Interviewer: The target is Shufflon protein B, from Enterobacteriaceae: MQACQSGTWRKVGSGELQIATAQATGWRFPGTTATCPTGKRVTGGGGICTSRTGYIWLTRSFPSANNSWSAACDTTEDQNGSITVYAICQ

The starting minibinder is: RGQAQFAFYLLENEEIVLEAMALLAEAMKQQFLENGGDDDVDPEYVEDMLEAAEALERQWRRAGGKSRRYQRIFRSFLRLLRRKRRQ

Predicted complex (target, then binder):
Amino acid sequence: MQACQSGTWRKVGSGELQIATAQATGWRFPGTTATCPTGKRVTGGGGICTSRTGYIWLTRSFPSANNSWSAACDTTEDQNGSITVYAICQ
Amino acid sequence: RGQAQFAFYLLENEEIVLEAMALLAEAMKQQFLENGGDDDVDPEYVEDMLEAAEALERQWRRAGGKSRRYQRIFRSFLRLLRRKRRQ
């Protein structure tokens, strides 16, 4: 049953869309969190893992708070990897 | 690979989801230019970014993306990445 059947619409997300970005480099398990600006909530997100070898996997990607997205990688080998995390904010 | 994932939820409608995908592509391009605009761009970094950008564009098209403005965002970014791959 939709809210519109009761004569009202329920809004989900009403602010202007914005992307928050965070980046980190780390040994074996790089991870970080992108946080939305004050007053905005996270409505999606993702992560991109990179390494010098291409041997790296995204292992976690999730909304870690009302206003943040967190993610982490595993390089699977003894090496540095990098992660960029994106939070979709509204 | 398996190095990138993007999720979209709690968004009001399909048009807003398509906008979010395009804005994400623009953010990825901005971050790439800040990190990978120099001569010493790691080839594997470029490959990872290209894979992520291509996946996002496919997701956008499967979701019904047709806007020429947003299409230009994806095209511009993919062209940049493909050029860098060849360097």

Designer: The structures and binding effects are all predicted rather than measured, and could be wrong.

Interviewer: The first trial makes D48N in the binder's second helix. What is the expected effect on binding?

Designer: Essentially none is expected, so the parent sequence stays as it is. Aspartate and asparagine both rest against the target's T50. They are similar in shape, and this contact appears not to need the negative charge.

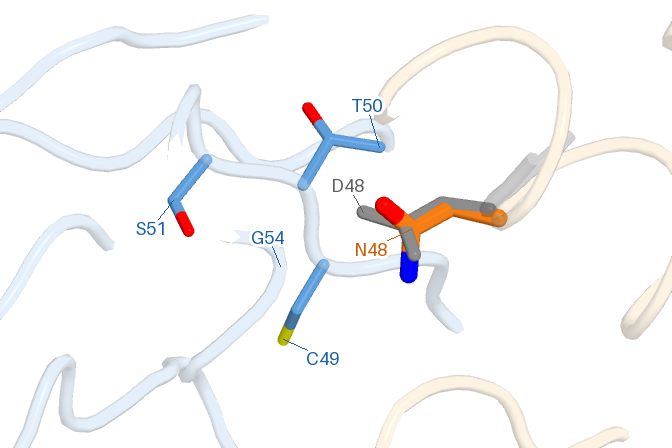
D48N is shown near the target's C49, T50, S51 and G54, with the old side chain gray, the new one orange and target residues blue. Throughout, dashed lines are the polar contacts of just the one model drawn; the text counts only contacts that most of the models share.

Interviewer: What's the binding outcome of I16E, in the binder's first helix?

Designer: No meaningful shift is predicted, and the edit is not kept. Isoleucine makes a hydrophobic contact with the target's L17, whereas glutamate hydrogen-bonds to the target's Q90. One interaction may simply make up for the other.

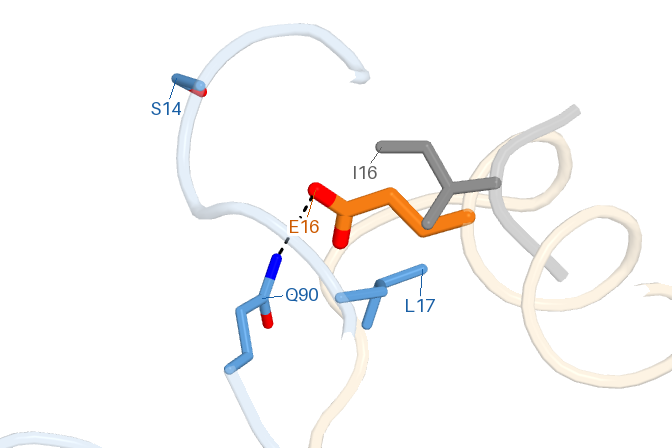
I16E is shown with the target's S14, L17 and Q90.

Interviewer: With Q3N, in the loop before the binder's strand, does the design bind better or worse than the parent sequence?

Designer: Better, by prediction, so N3 is carried forward. Both residues touch the target's C49 and pair with it backbone to backbone. Glutamine also reaches the target's I56 and the backbone of G54. Asparagine gives those up for another hydrogen bond to the C49 backbone. The shorter amide probably helps fasten this end of the strand.

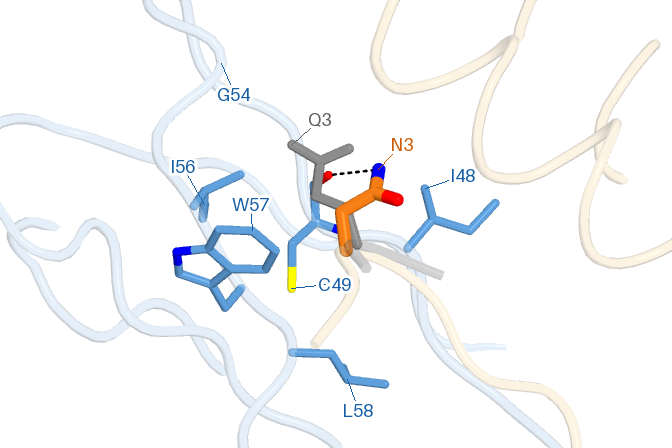
Q3N is shown with the target's I48, C49, G54, I56, W57 and L58.

Interviewer: Would you classify E12K, in the loop after that strand, as affinity-enhancing, affinity-reducing or neutral?

Designer: Neutral in the predictions, so we leave it out. Glutamate only grazes the target's V12, and lysine finds no lasting partner. Elsewhere, the binder's Q5 gains a hydrogen bond to the target's S61. Position 12 seems too peripheral for a charge reversal to matter.

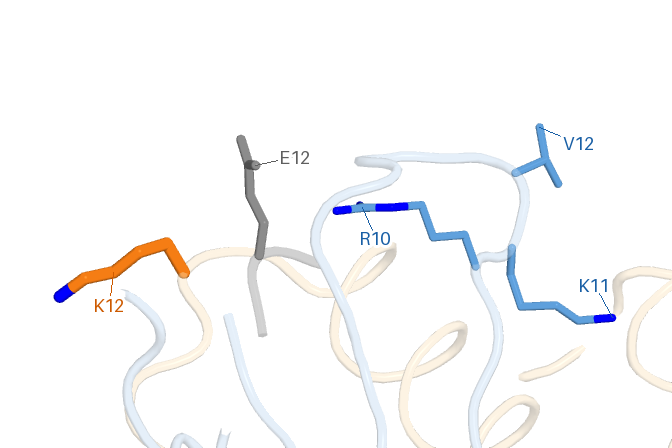
E12K is shown with the target's R10, K11 and V12.

Interviewer: Is binding stronger or weaker with F6I, in the binder's strand?

Designer: Much weaker, as modelled, so F6 stays. Phenylalanine lies against the target's I48, while isoleucine merely brushes the target's G45 and G46. The binder's N3 also loses its packing against target C49, though the binder's Q5 gains contact with target L58. Glycines leave an open surface that a broad ring may cover better than a short, branched side chain.

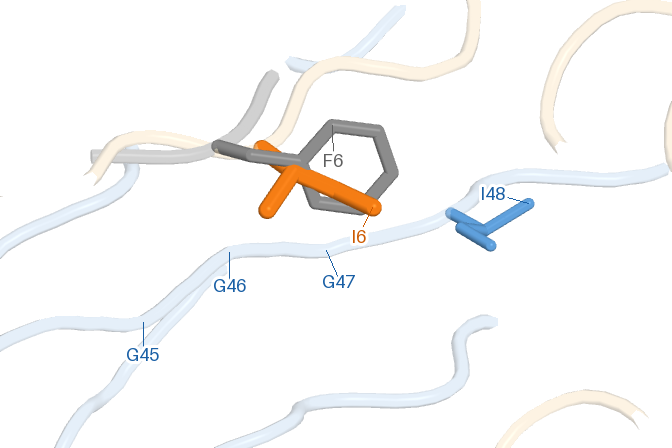
F6I is shown with the target's G45, G46, G47 and I48.

Interviewer: What effect do you expect from L11Y, in the loop following the binder's strand?

Designer: I expect no real effect, and the parent sequence stands. Tyrosine keeps leucine's contact with the target's T43 and adds hydrogen bonds to that residue's side chain and backbone. The bond from binder Q5 to target S61 also appears. Such bonds may gain little when they replace bonds to water.

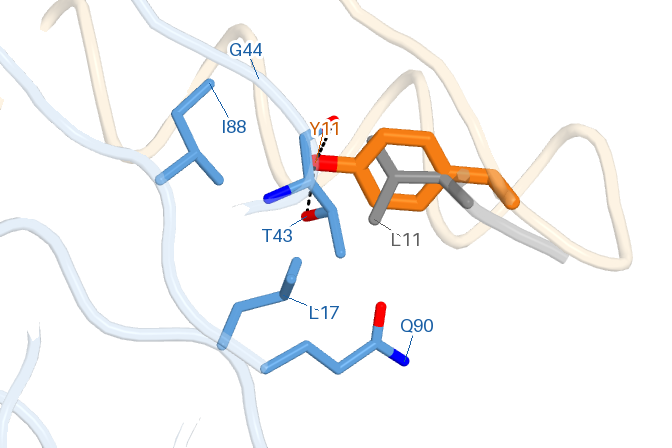
L11Y is shown with the target's L17, T43, G44, I88 and Q90.

Interviewer: What's the outcome of E44G, in the binder's second helix?

Designer: A predicted improvement, and it joins Q3N in the parent sequence. Glutamate presses against the target's loop at R52, T53 and G54, whereas glycine only skims S51, R52 and G54. The binder's neighboring Y45 gains a backbone hydrogen bond with the target's S51. Removing the long side chain may let the helix settle against the loop.

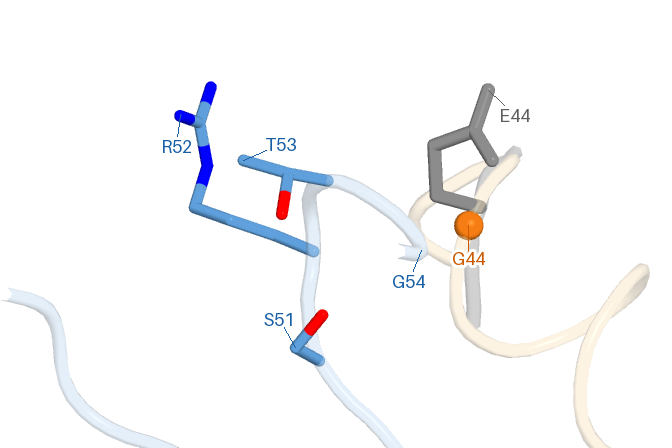
E44G is shown with the target's S51, R52, T53 and G54.

Interviewer: How does M28K, in the binder's first helix, compare with the parent sequence?

Designer: Far worse in the prediction, so we keep M28. Methionine nestles against the target's I48 and Y86. With lysine, no reliable bound arrangement emerges, so I can't describe new contacts. A likely cause is the cost of burying a charge against those hydrophobic side chains.

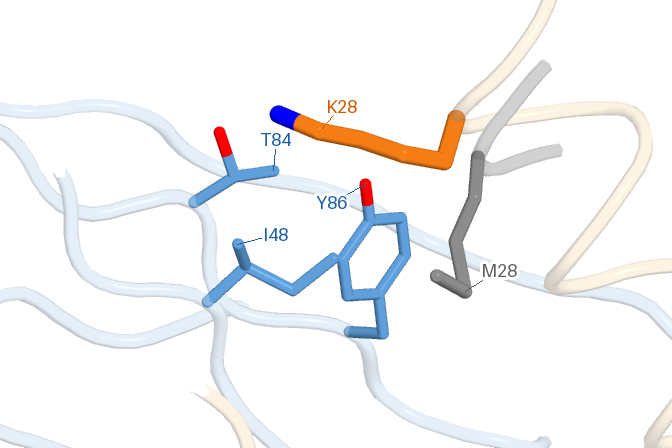
M28K is shown with the target's I48, T84 and Y86.

Interviewer: How would you classify Y9V, in the binder's strand?

Designer: As affinity-reducing, by prediction, and it is dropped. Tyrosine spans the target's T43, G44, P63 and W69. Valine retains only T43, including the backbone hydrogen bond, while the binder's A20 gains contact with the target's I88. Valine suits a strand, but it appears too small to replace the ring's packing against proline and tryptophan.

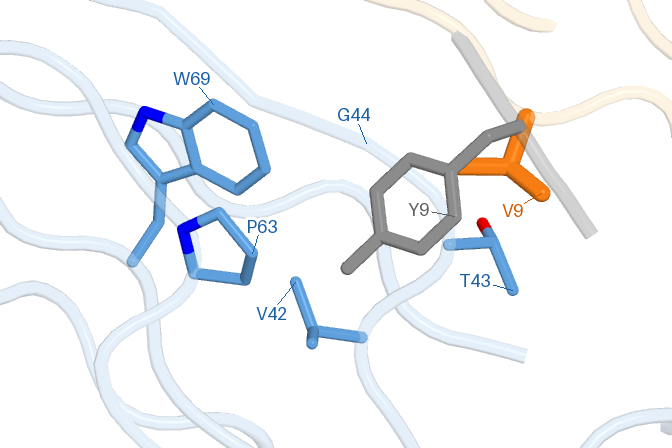
Y9V is shown with the target's V42, T43, G44, P63 and W69.

Interviewer: Stronger or weaker with Q5M, in the same strand?

Designer: Neither; computed binding is about equal, so Q5 remains. Both residues keep the backbone hydrogen bond with the target's G47. Glutamine hydrogen-bonds to the target's S61, and methionine leans on it instead. The backbone pairing may matter more here than the side chain's polarity.

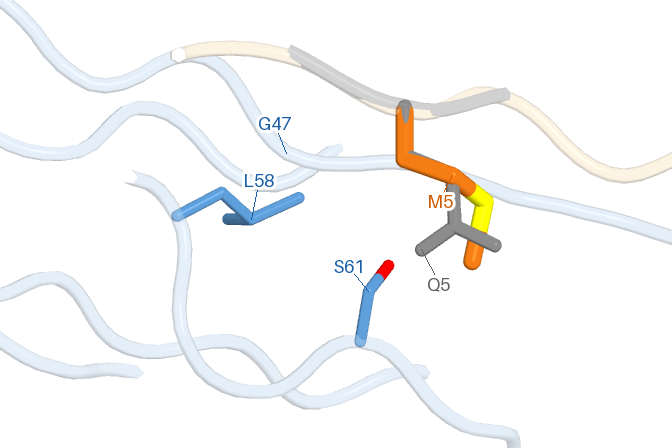
Q5M is shown with the target's G47, L58 and S61.

Interviewer: What should we expect from A7S, also in the binder's strand?

Designer: No appreciable change in predicted binding, and A7 stays. Like alanine, serine pairs with the backbone of the target's G45 and sits against its W69. The binder's A20 also picks up contact with the target's I88. Either small side chain seems to fit beside the tryptophan.

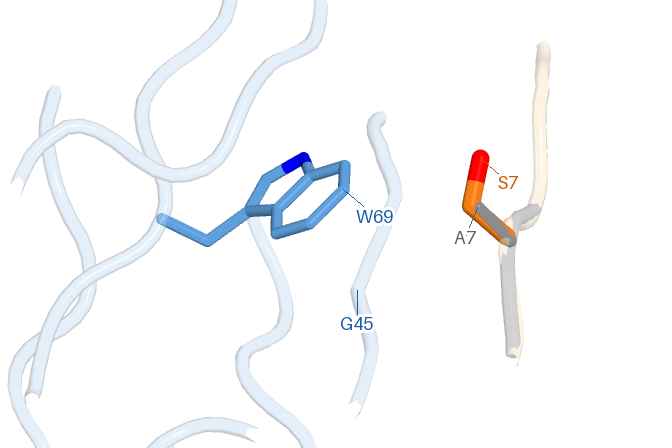
A7S is shown with the target's G45 and W69.

Interviewer: How does binding turn out with A52Q, in the binder's second helix?

Designer: A large reduction is predicted, so the edit goes no further. Both residues contact the target's I48, but with glutamine the binder's Y45 and D48 lose their hydrogen bonds to the backbone of target S51. The binder's N3 gains contact with target I56, and its F6 with target G46 and Y86. I infer that the larger, polar side chain crowds a tight spot and shifts the helix.

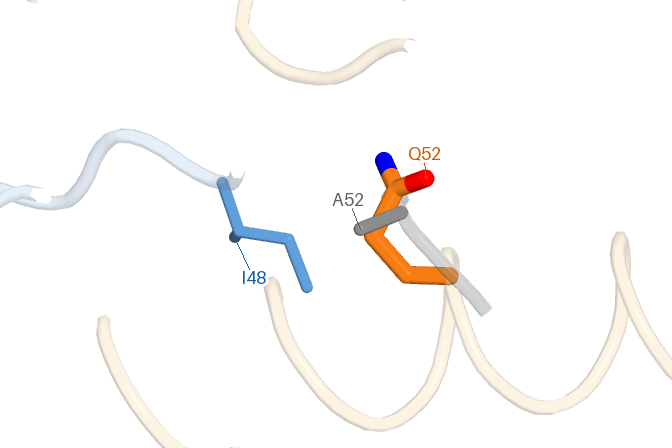
A52Q is shown with the target's I48.

Interviewer: Is the binder better or worse with D48E, in that same helix?

Designer: Far worse, as computed, so D48 is retained. In the present parent sequence, aspartate touches the target's T50 and hydrogen-bonds to the S51 backbone. Glutamate keeps only T50, and the binder's Y45 loses its bond to S51 too. Binder A20 gains contact with target I88, and binder N35 bonds to target Q23. The extra carbon may misplace the carboxylate against the loop, though that is tentative.

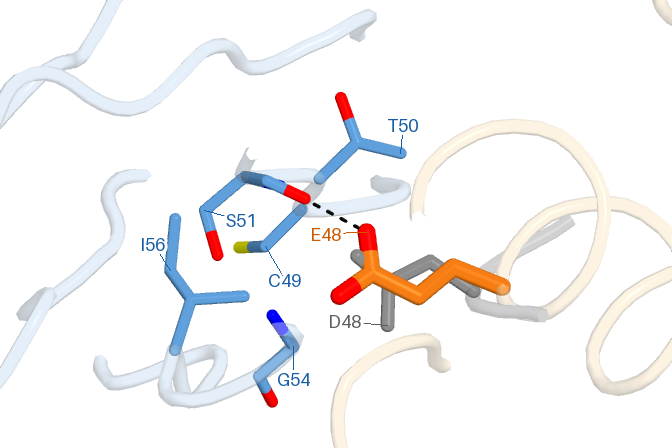
D48E is shown with the target's C49, T50, S51, G54 and I56.

Interviewer: Which class does L10D, just past the binder's strand, fall into?

Designer: Affinity-enhancing, according to the prediction, so it enters the parent sequence with Q3N and E44G. Leucine lies against the target's T43, while aspartate makes only glancing contact with the target's T43 and Q90. Aspartate often suits turns and exposed loops, but the contacts don't explain the gain.

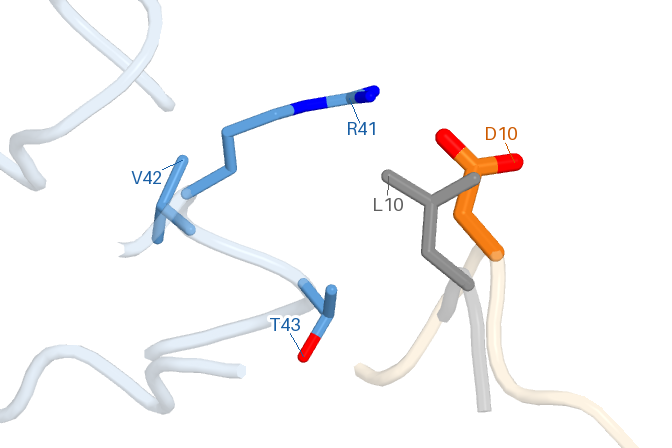
L10D is shown with the target's R41, V42 and T43.

Interviewer: Does F6M, in the binder's strand, give stronger or weaker binding?

Designer: Much weaker binding is predicted, and F6 is kept. Methionine preserves the contact with the target's I48 and adds its G46 and Y86. Binder I16 also gains contact with target L17, and binder N35 bonds to target Q23, so the contacts alone don't account for the drop. Taken with F6I, it suggests that this site needs a flat, rigid ring as well as hydrophobicity.

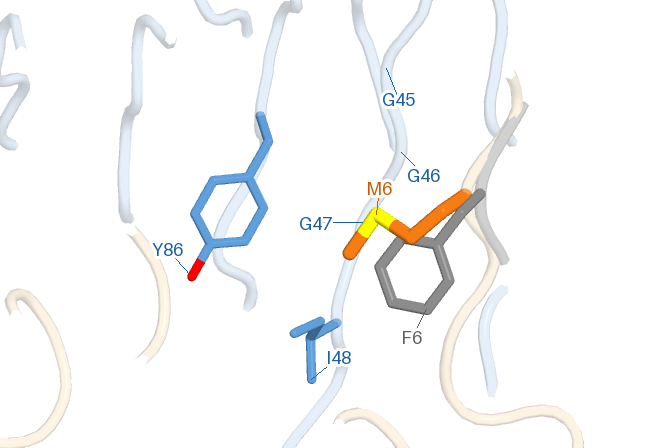
F6M is shown with the target's G45, G46, G47, I48 and Y86.

Interviewer: What is the expected effect of Y45F, in the binder's second helix?

Designer: Little or none is expected, so the parent sequence is unchanged. Both rings rest on the target's T50, which suggests the hydroxyl is dispensable. Phenylalanine also shows the backbone bond to the target's S51, which is absent from the current parent sequence. That bond alone doesn't seem decisive.

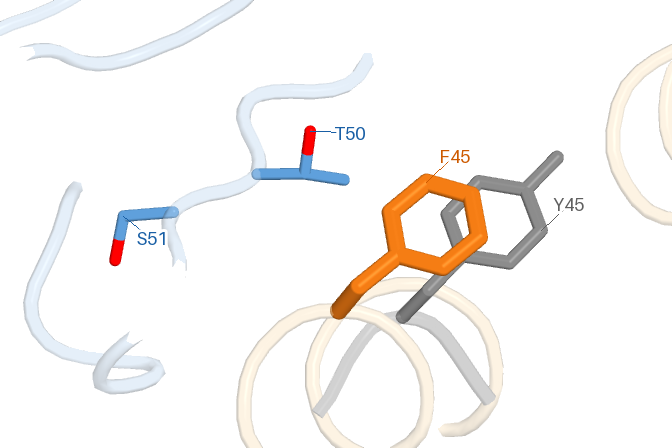
Y45F is shown with the target's T50 and S51.

Interviewer: And the outcome of G44A, next to it in the binder?

Designer: No meaningful shift in modelled binding, so glycine stays. It just brushes the target's S51 and R52, whereas alanine settles against R52 and T53. Since alanine does about as well, the earlier gain probably comes from removing glutamate's bulk or charge rather than from glycine's flexibility.

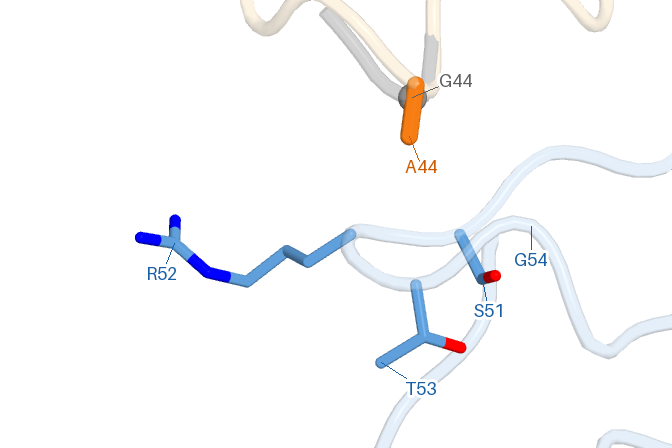
G44A is shown with the target's S51, R52, T53 and G54.

Interviewer: With D48R, in the binder's second helix, does the design do better or worse than the parent sequence?

Designer: Neither; predicted binding looks about equal, and the edit is not adopted. Both residues contact the target's T50 and G54, but arginine hydrogen-bonds to the backbone of G54 instead of S51. With asparagine and arginine tolerated, though on different parent sequences, neither length nor charge alone explains glutamate's result. Arginine may compensate through its alternative bond.

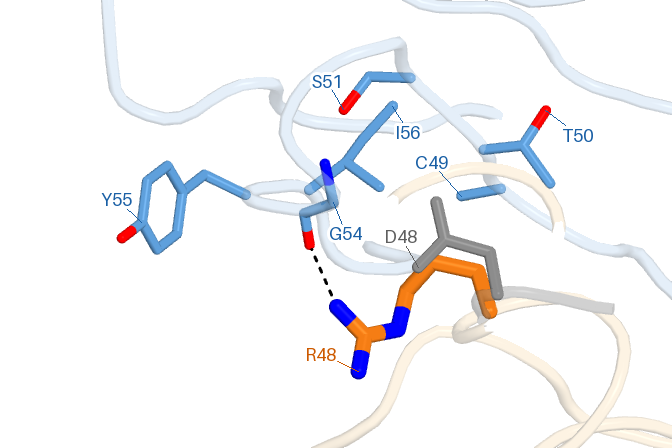
D48R is shown with the target's C49, T50, S51, G54, Y55 and I56.

Interviewer: Which design is best overall?

Designer: The one carrying Q3N, L10D and E44G, which has a confidently modelled interface and is predicted to bind far better than the start. Its sequence is: RGNAQFAFYDLENEEIVLEAMALLAEAMKQQFLENGGDDDVDPGYVEDMLEAAEALERQWRRAGGKSRRYQRIFRSFLRLLRRKRRQ

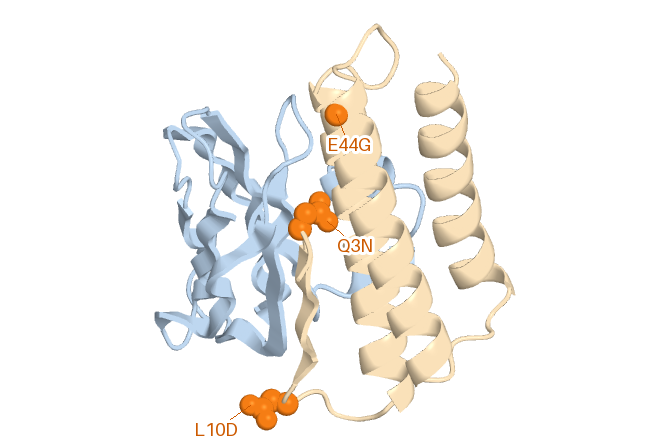
The whole final complex is shown with the target pale blue, the binder pale orange and side chains that differ from the start as orange spheres.

Interviewer: What does this target want from a binder?

Designer: The predictions favor a strand that pairs with the target's glycine-rich strand, with binder positions 3, 5, 7 and 9 making backbone bonds to target C49, G47, G45 and T43. They favor asparagine at 3 and aromatic rings at 6 and 9, the latter reaching the target's P63 and W69. Small side chains fit at 7, and aspartate is preferred to leucine at 10.

The target's I48 is a hydrophobic hub, surrounded by the binder's A4, F6, M28, M49 and A52. The predictions favor keeping binder position 28 nonpolar and 52 small. The binder's first helix also covers target L17, I19 and Y86. Facing the target's loop from S51 to G54, they favor glycine or alanine at binder position 44, and accept either tyrosine or phenylalanine at 45.

They disfavor losing the ring at binder position 6 or 9, a charge at 28, bulk at 52, and glutamate at 44 or 48. Extra contacts alone are no assurance of better predicted binding.